The starting design is a 75-residue helical minibinder, and its target is a YmaF family protein from Pseudalkalibacillus, possibly a single domain of it. Every structure and every verdict on binding here comes from computation, not from measurement.

Target sequence: MRKRPDVDWSKRPSHAHYFRTRAKEIDGHIHVLEGYSFPNNGSNTDDHTHRIEGLTTIDKDHQHVFNLRTGPPIPIPTGGHYHIFYGETREKDEHRHYFYCRTGNGLGYFPEGF

Starting design: MKMKKLKELARRVKEAKDNPKEMRKLARRLKRLARKELFWLQRNRHRFSKKEQLRHHMTIVGYIYFAEDTLDELQ

Structure prediction before any mutation:
């Protein structure tokens, strides 16, 4: 099954979502996942998802990679949509952190030079 | 932030269209560098306004997608 591309650069606008959440504390330290999702051309009325990739904050001399996709769009009554994502950070130093996040609303953008 | 380097690598990928082996090598390098810049931006977001953060983010992710699309075409 061929995957549908997240972004068709011939179509505008694409959008992304801000996220910030704390991963569950393990052994007295906390990691934060913060950033912007990868973009998508989808809307409130389809089943699109966003890639979520990055590094957590550093605590106790380490950090974790995260790399996953959100669930589908969830409409906001006053307009727009958000997504939910959850999972575990990649194993580092013999442990993982569990996280759950609701994103902000979509932010439109037209990247240059692409 | 190494946006000029990403732009230069992307140009080199396009220029290597008649040499699939070189094109693949360059696209992999572009992806690695762009992901490194994405992580740097995430760690350094406090240095930028929200508008700037989004702008830098989308540019970097554009290079990641470009590299991935290139590699998919070369399979």
């Amino acid at each position: 099954m061929r995957k549908r591309p997240d972004v068709d650069w011939s179509k505008r606008p694409s959008h992304a979502h801000y996220f910030r959440t704390r991963a569950k504390e393990i052994d007295g330290h906390i990691h934060v996942l913060e950033g912007y999702s990868f973009p998508n051309n989808g809307s409130n009325t389809d089943d699109h998802t966003h890639r979520i990739e990055g590094l957590t904050t550093i605590d106790k001399d380490h950090q974790h990679v995260f790399n996953l996709r959100t669930g589908p769009p969830i409409p906001i009554p006053t307009g727009g949509h958000y997504h939910i994502f959850y999972g575990e950070t990649r194993e580092k130093d013999e442990h993982r952190h569990y996280f759950y996040c609701r994103t902000g609303n979509g932010l439109g953008y037209f990247p240059e030079g692409f | 932030m190494k946006m000029k380097k990403l732009k230069e690598l992307a140009r080199r990928v396009k220029e290597a269209k008649d040499n699939p082996k070189e094109m693949r090598k360059l696209a992999r390098r572009l992806k690695r560098l762009a992901r490194k810049e994405l992580f740097w931006l995430q760690r350094n977001r406090h240095r930028f306004s929200k508008k700037e953060q989004l702008r830098h983010h989308m540019t970097i992710v554009g290079y990641i997608y470009f590299a991935e699309d290139t590699l998919d075409e070369l399979q």

The binder meets the target with two helices. Helix 2 lies against the target's strands around E34 and E53 to L55. Helix 3 runs past the target's Y36, over the loop carrying F38 and P39, and reaches toward loops near both ends of the target chain. Each design is compared with the template, meaning the best design so far, which at first is the starting one.

## Design 1

What does H57F, in the binder's helix 3, do?

Result: It is predicted to weaken binding. The histidine rests against the target's Y36 and hydrogen-bonds to the backbone of Y36 and S37. Phenylalanine touches both of these and F38, but its ring cannot form hydrogen bonds of this kind. Binder Q53 also loses contact with Y36. The wider contact apparently does not repay the lost bonds.

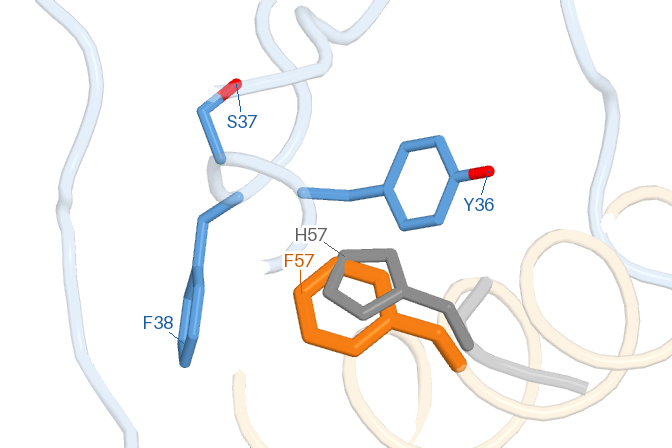
H57F beside target Y36, S37 and F38, with the old side chain gray, the new one orange and target residues blue. Dashes in these pictures mark polar contacts in a single prediction; the text counts only contacts that most of the models share.

## Design 2

How does Y63N, further along helix 3, fare?

Result: Predicted affinity is essentially unchanged, so the template stays. Tyrosine and the smaller, polar asparagine both touch the target's F114, which suggests that this contact does not need an aromatic ring from the binder.

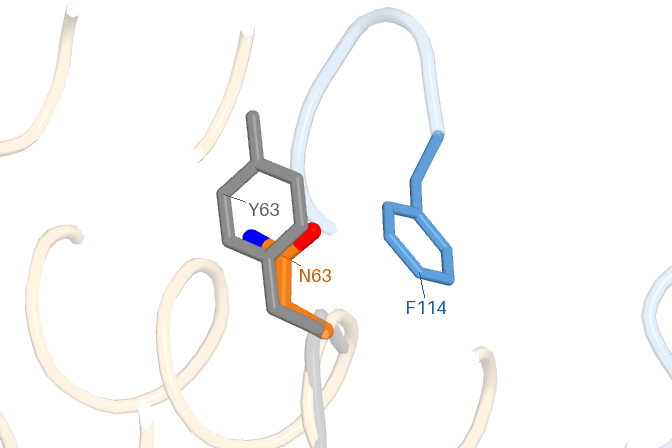
Y63N with target F114.

## Design 3

What happens with E68T, toward the end of helix 3?

Result: The predicted effect is strongly negative. The glutamate forms a salt bridge with R51 on a target strand, and threonine is both shorter and uncharged. The mutant has no reliably modelled position on the target, so its contacts cannot be read, but the missing charge pair is a plausible cause.

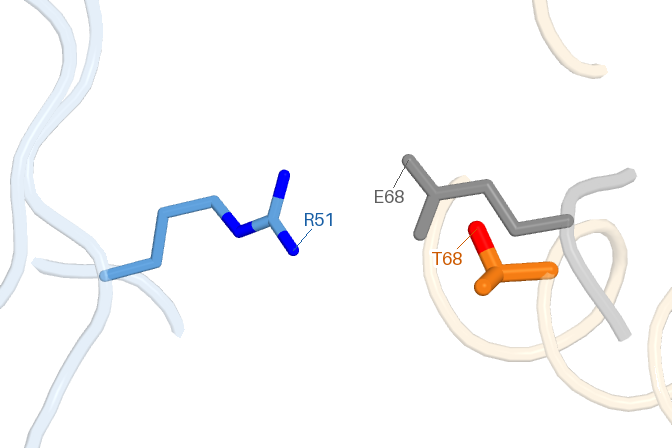
E68T with target R51.

## Design 4

What comes of exchanging aromatic side chains in helix 3 with Y65W?

Result: This design underperforms in silico. The tyrosine sits among the target's D6, V7, W9, F38, P39 and R51, and hydrogen-bonds to D6. Tryptophan keeps most of these neighbours but loses that bond and the contact with R51. The site seems to suit a smaller ring tipped with a hydroxyl.

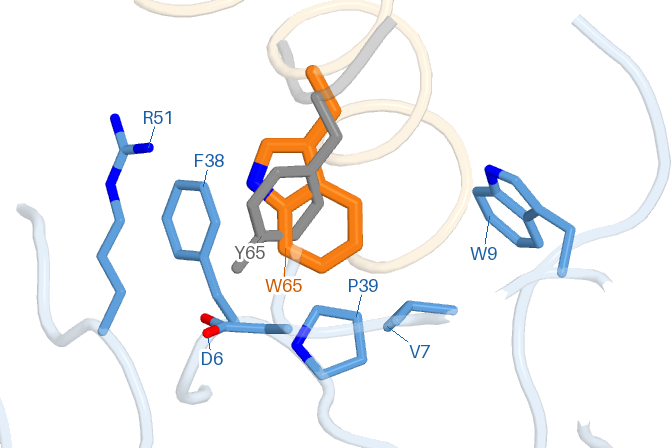
Y65W among target D6, V7, W9, F38, P39 and R51.

## Design 5

What is the effect of I64A, in helix 3?

Result: It is expected to reduce affinity sharply. Isoleucine leans on the target's F38, a ring that binder L38, V61 and Y65 also surround. Cutting it back to a methyl group probably opens a gap in this hydrophobic cluster, although the modelled complex is too uncertain to show one.

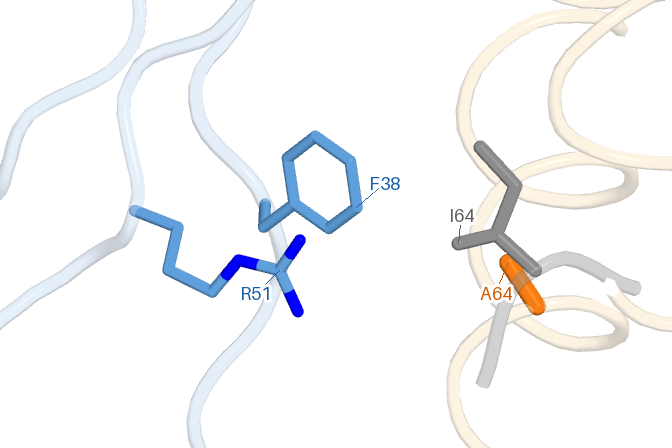
I64A with target F38 and R51.

## Design 6

How does R45D, a charge reversal in helix 2, turn out?

Result: The predicted effect is about neutral, and the template is kept. Arginine lies against the target's E34, forming a salt bridge with its side chain and a hydrogen bond with its backbone. Aspartate gives these up and puts a negative charge near E34, while binder Y65 loses touch with target R51.

New contacts, from binder F39 to target V65 and from binder R43 to target T57, may compensate. It is also possible that the exposed salt bridge contributes little, since water competes well for surface charges.

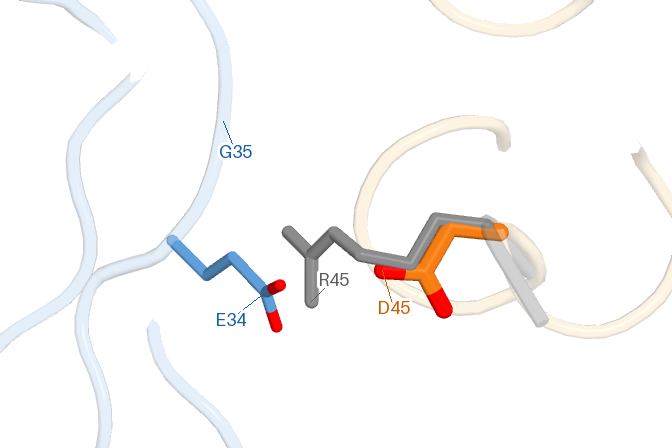
R45D with target E34 and G35.

## Design 7

What about E68R, a charge reversal in helix 3?

Result: Predicted affinity is far lower, and no dependable bound arrangement emerges. Arginine cannot replace the glutamate's salt bridge, and it would bring a positive charge toward the target's positive R51. Repulsion may add to the damage, though uncharged threonine also causes a large drop.

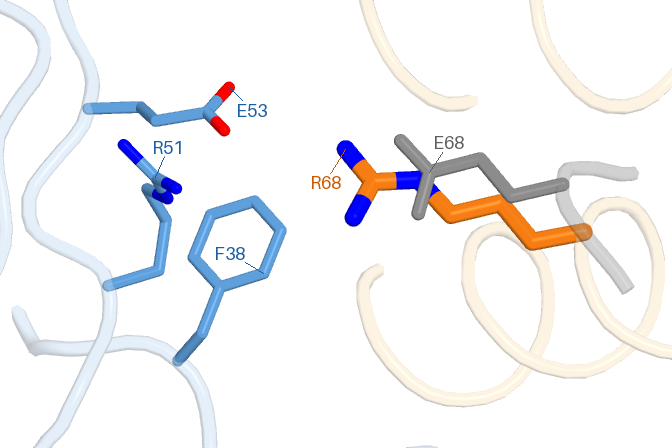
E68R with target F38, R51 and E53.

## Design 8

Where does F39M, in helix 2, leave the design?

Result: It performs about as well as the template in silico and is not carried forward. Methionine covers the target's G54 and L55 just as phenylalanine does, so a flexible hydrophobic chain appears to serve as well as a ring. A salt bridge appears between binder E73 and target R2, with no evident net benefit.

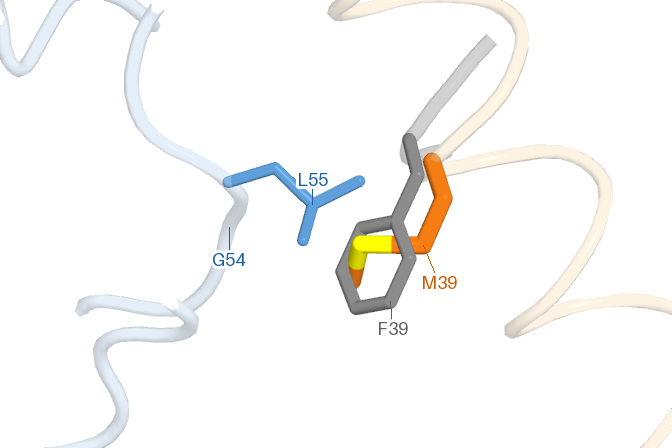
F39M with target G54 and L55.

## Design 9

How does the helix 3 mutation E68Q compare?

Result: It is predicted to weaken binding greatly. Glutamine has nearly the size and shape of glutamate, but no charge. The salt bridge to the target's R51 disappears, and the new side chain finds no lasting partner. Binder Y65 also parts from R51, and binder Q53 from target Y36. So small a change in shape points to the charge as the important feature.

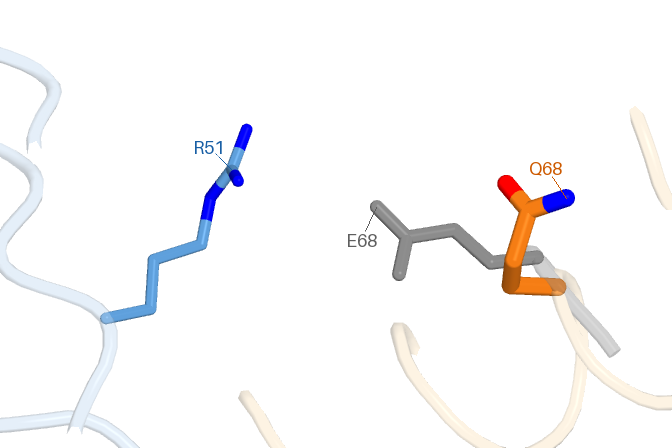
E68Q with target R51.

## Design 10

And what does E68D do at the same position?

Result: The predicted effect is negative, though milder than for threonine, arginine or glutamine. Aspartate keeps the salt bridge to the target's R51, so the contacts alone do not explain the drop. Its chain is one carbon shorter and may meet the arginine at a less favorable geometry. The series suggests that charge matters most here, and reach second.

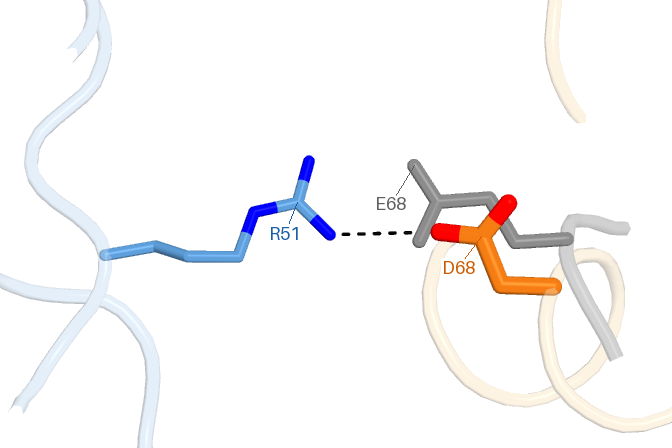
E68D with target R51.

## Design 11

What follows from M58R, in the middle of the binder's contact face on helix 3?

Result: The mutation is expected to reduce affinity. Methionine nestles among the target's A16, P39 and Y109, a largely nonpolar group. Arginine leaves these contacts, instead touching F110 and hydrogen-bonding to the backbone of Y109.

Other contacts go too: binder R55 with target Y109, binder Y65 with target R51, and the bond from binder R45 to the backbone of target E34. A charged group seems a poor substitute for the hydrophobic filling.

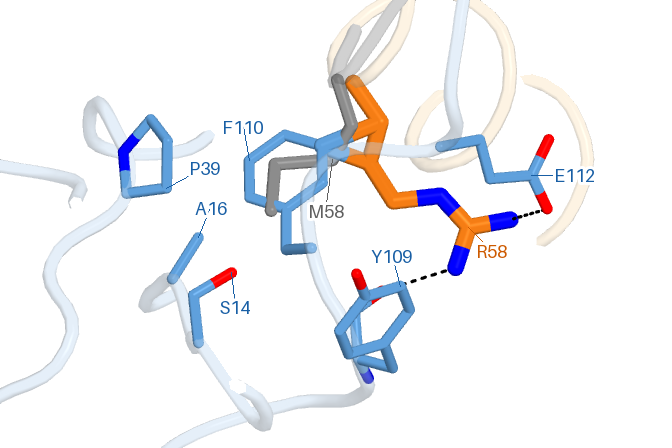
M58R with target S14, A16, P39, Y109, F110 and E112.

## Design 12

How does R45E, in helix 2, perform?

Result: Predicted affinity is lower. As with aspartate, the arginine's interactions with the target's E34 give way to neighbouring negative charges, and binder Y65 loses target R51. This time no new contacts appear elsewhere. That may be why the two acids fare differently, since the like charge is common to both.

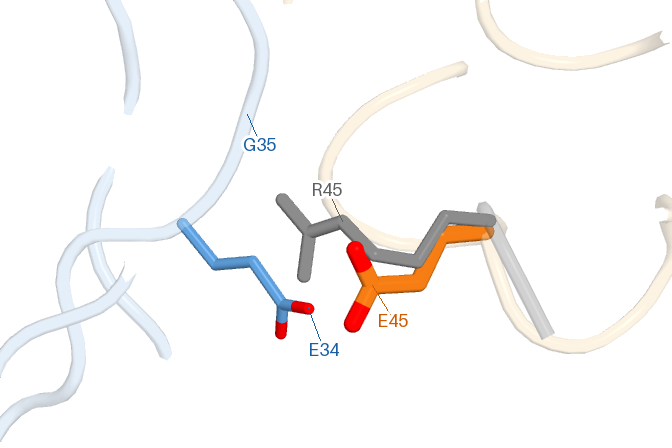
R45E with target E34 and G35.

## Design 13

What is the outcome of Q42L, in helix 2?

Result: This design underperforms in silico by a wide margin. Glutamine lies over the target's G54 and hydrogen-bonds to the backbone of E53 and L55. Leucine touches G54 and L55 but cannot make those bonds. It probably covers polar backbone groups without giving them a partner, a costly trade.

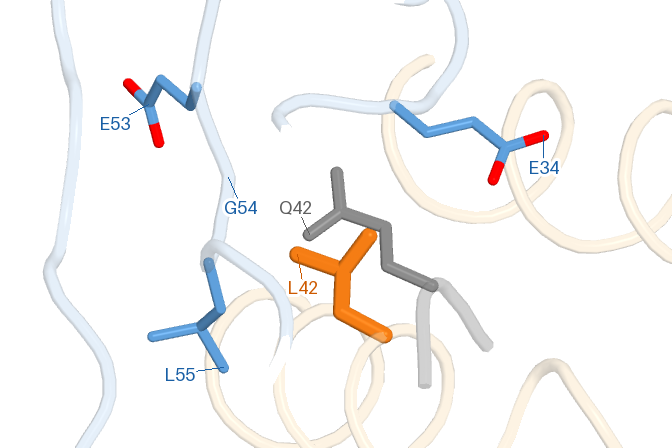
Q42L with target E34, E53, G54 and L55.

## Design 14

What does G62L, in helix 3, bring?

Result: It is predicted to strengthen binding, and this design becomes the template. Glycine has no side chain and only grazes the target's W9 and F114. Leucine reaches V7, W9, P111 and F114, a hydrophobic patch formed by loops from both ends of the target. Binder T59 also gains contact with P111, and binder F66 with W9.

Filling this space is the likely source of the gain. Leucine also favors a helix more than glycine does, which may help.

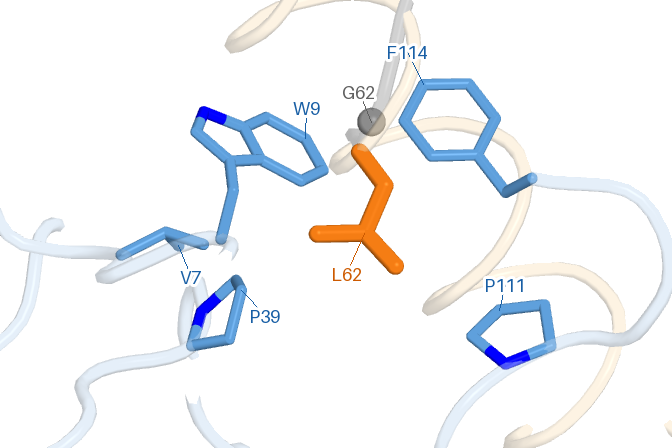
G62L among target V7, W9, P39, P111 and F114.

## Design 15

With G62L in the template, what does H46R in helix 2 do?

Result: Predicted affinity stays about level, and the mutation is not kept. Neither histidine nor arginine holds a consistent contact with the target here, which fits the lack of effect.

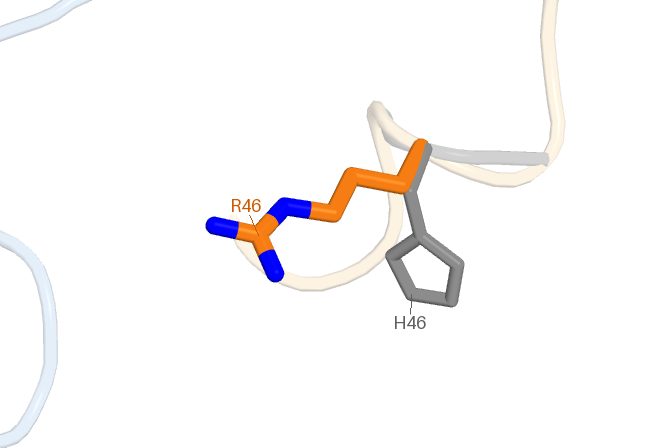
H46R, with no target residue close enough to be drawn.

## Design 16

How does H57F fare on the template carrying G62L?

Result: The predicted effect is again negative. Phenylalanine touches the target's Y36, S37 and F38 but forfeits the histidine's backbone hydrogen bonds. Binder M58 gains contact with target A16, while binder Q42 loses its bond to the backbone of target L55. The same outcome on both templates supports a need for hydrogen bonding at this position.

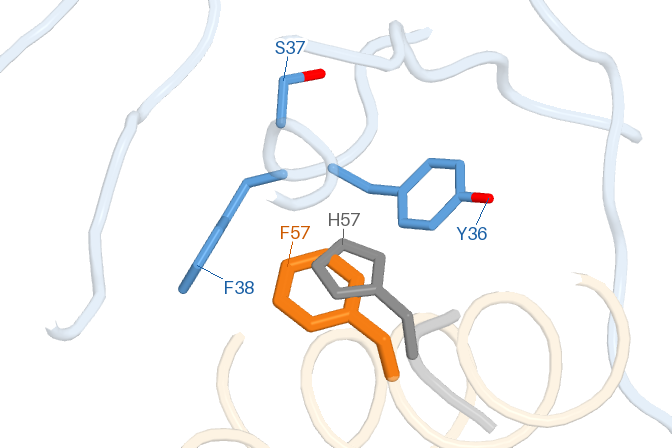
H57F on the G62L template, with target Y36, S37 and F38.

## Design 17

What happens when R45I is added to helix 2 of the template?

Result: It is expected to enhance affinity, and the design becomes the new template. Isoleucine gives up the salt bridge and backbone bond to the target's E34, but lies against both E34 and the ring of Y36. Binder Q53 gains a hydrogen bond to Y36, while binder Y65 loses contact with target R51.

Together with the neutral result for R45D, this suggests that the salt bridge is dispensable and that nonpolar contact serves this spot better.

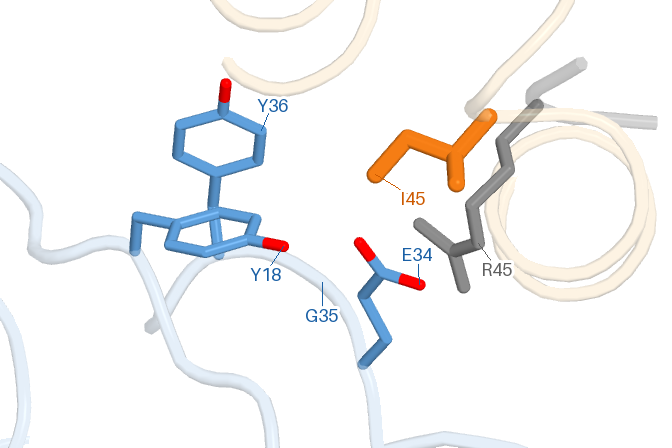
R45I with target Y18, E34, G35 and Y36.

## The resulting design

Which design comes out best overall?

It is G62L+R45I, which far outperforms the starting design in silico and has a confidently predicted interface.

Final design: MKMKKLKELARRVKEAKDNPKEMRKLARRLKRLARKELFWLQRNIHRFSKKEQLRHHMTIVLYIYFAEDTLDELQ

In this model, binder L62 contacts the target's W9, F110, P111 and F114. Binder H46 now hydrogen-bonds to target E34, binder D69 hydrogen-bonds to target W9, and binder R43 touches target I58.

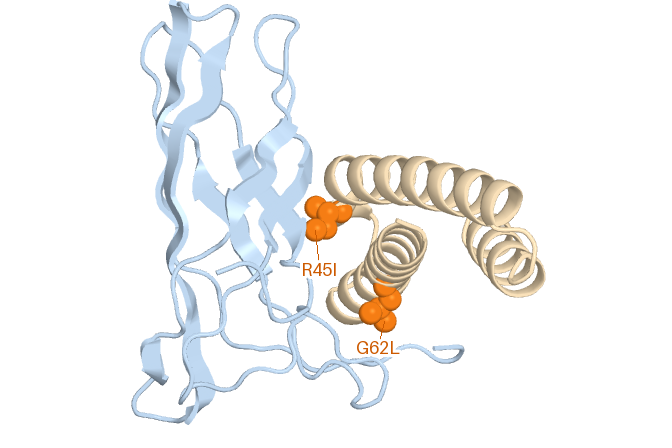
The final complex, with the target pale blue, the binder pale orange and the side chains that differ from the start as orange spheres.

## What does this target want from a binder?

The predictions favor a hydrophobic face held in place by specific polar partners. On the binder, the polar positions are glutamate at 68 for the target's R51, glutamine at 42 for the backbone of E53 and L55, histidine at 57 for the backbone of Y36 and S37, and tyrosine at 65 for D6.

For the hydrophobic face, they favor binder I64 against the target's F38, M58 by P39 and Y109, L62 in the patch around W9, P111 and F114, and I45 beside Y36. Binder positions 39, 46 and 63 each tolerate the one substitution tried.

The predictions argue against removing or reversing the charge at binder position 68 and, less strongly, against shortening that side chain. They also disfavor trading the backbone hydrogen bonds at 42 or 57 for hydrophobic bulk, shrinking 64 to alanine, enlarging 65 to tryptophan, or placing arginine at 58 or glutamate at 45.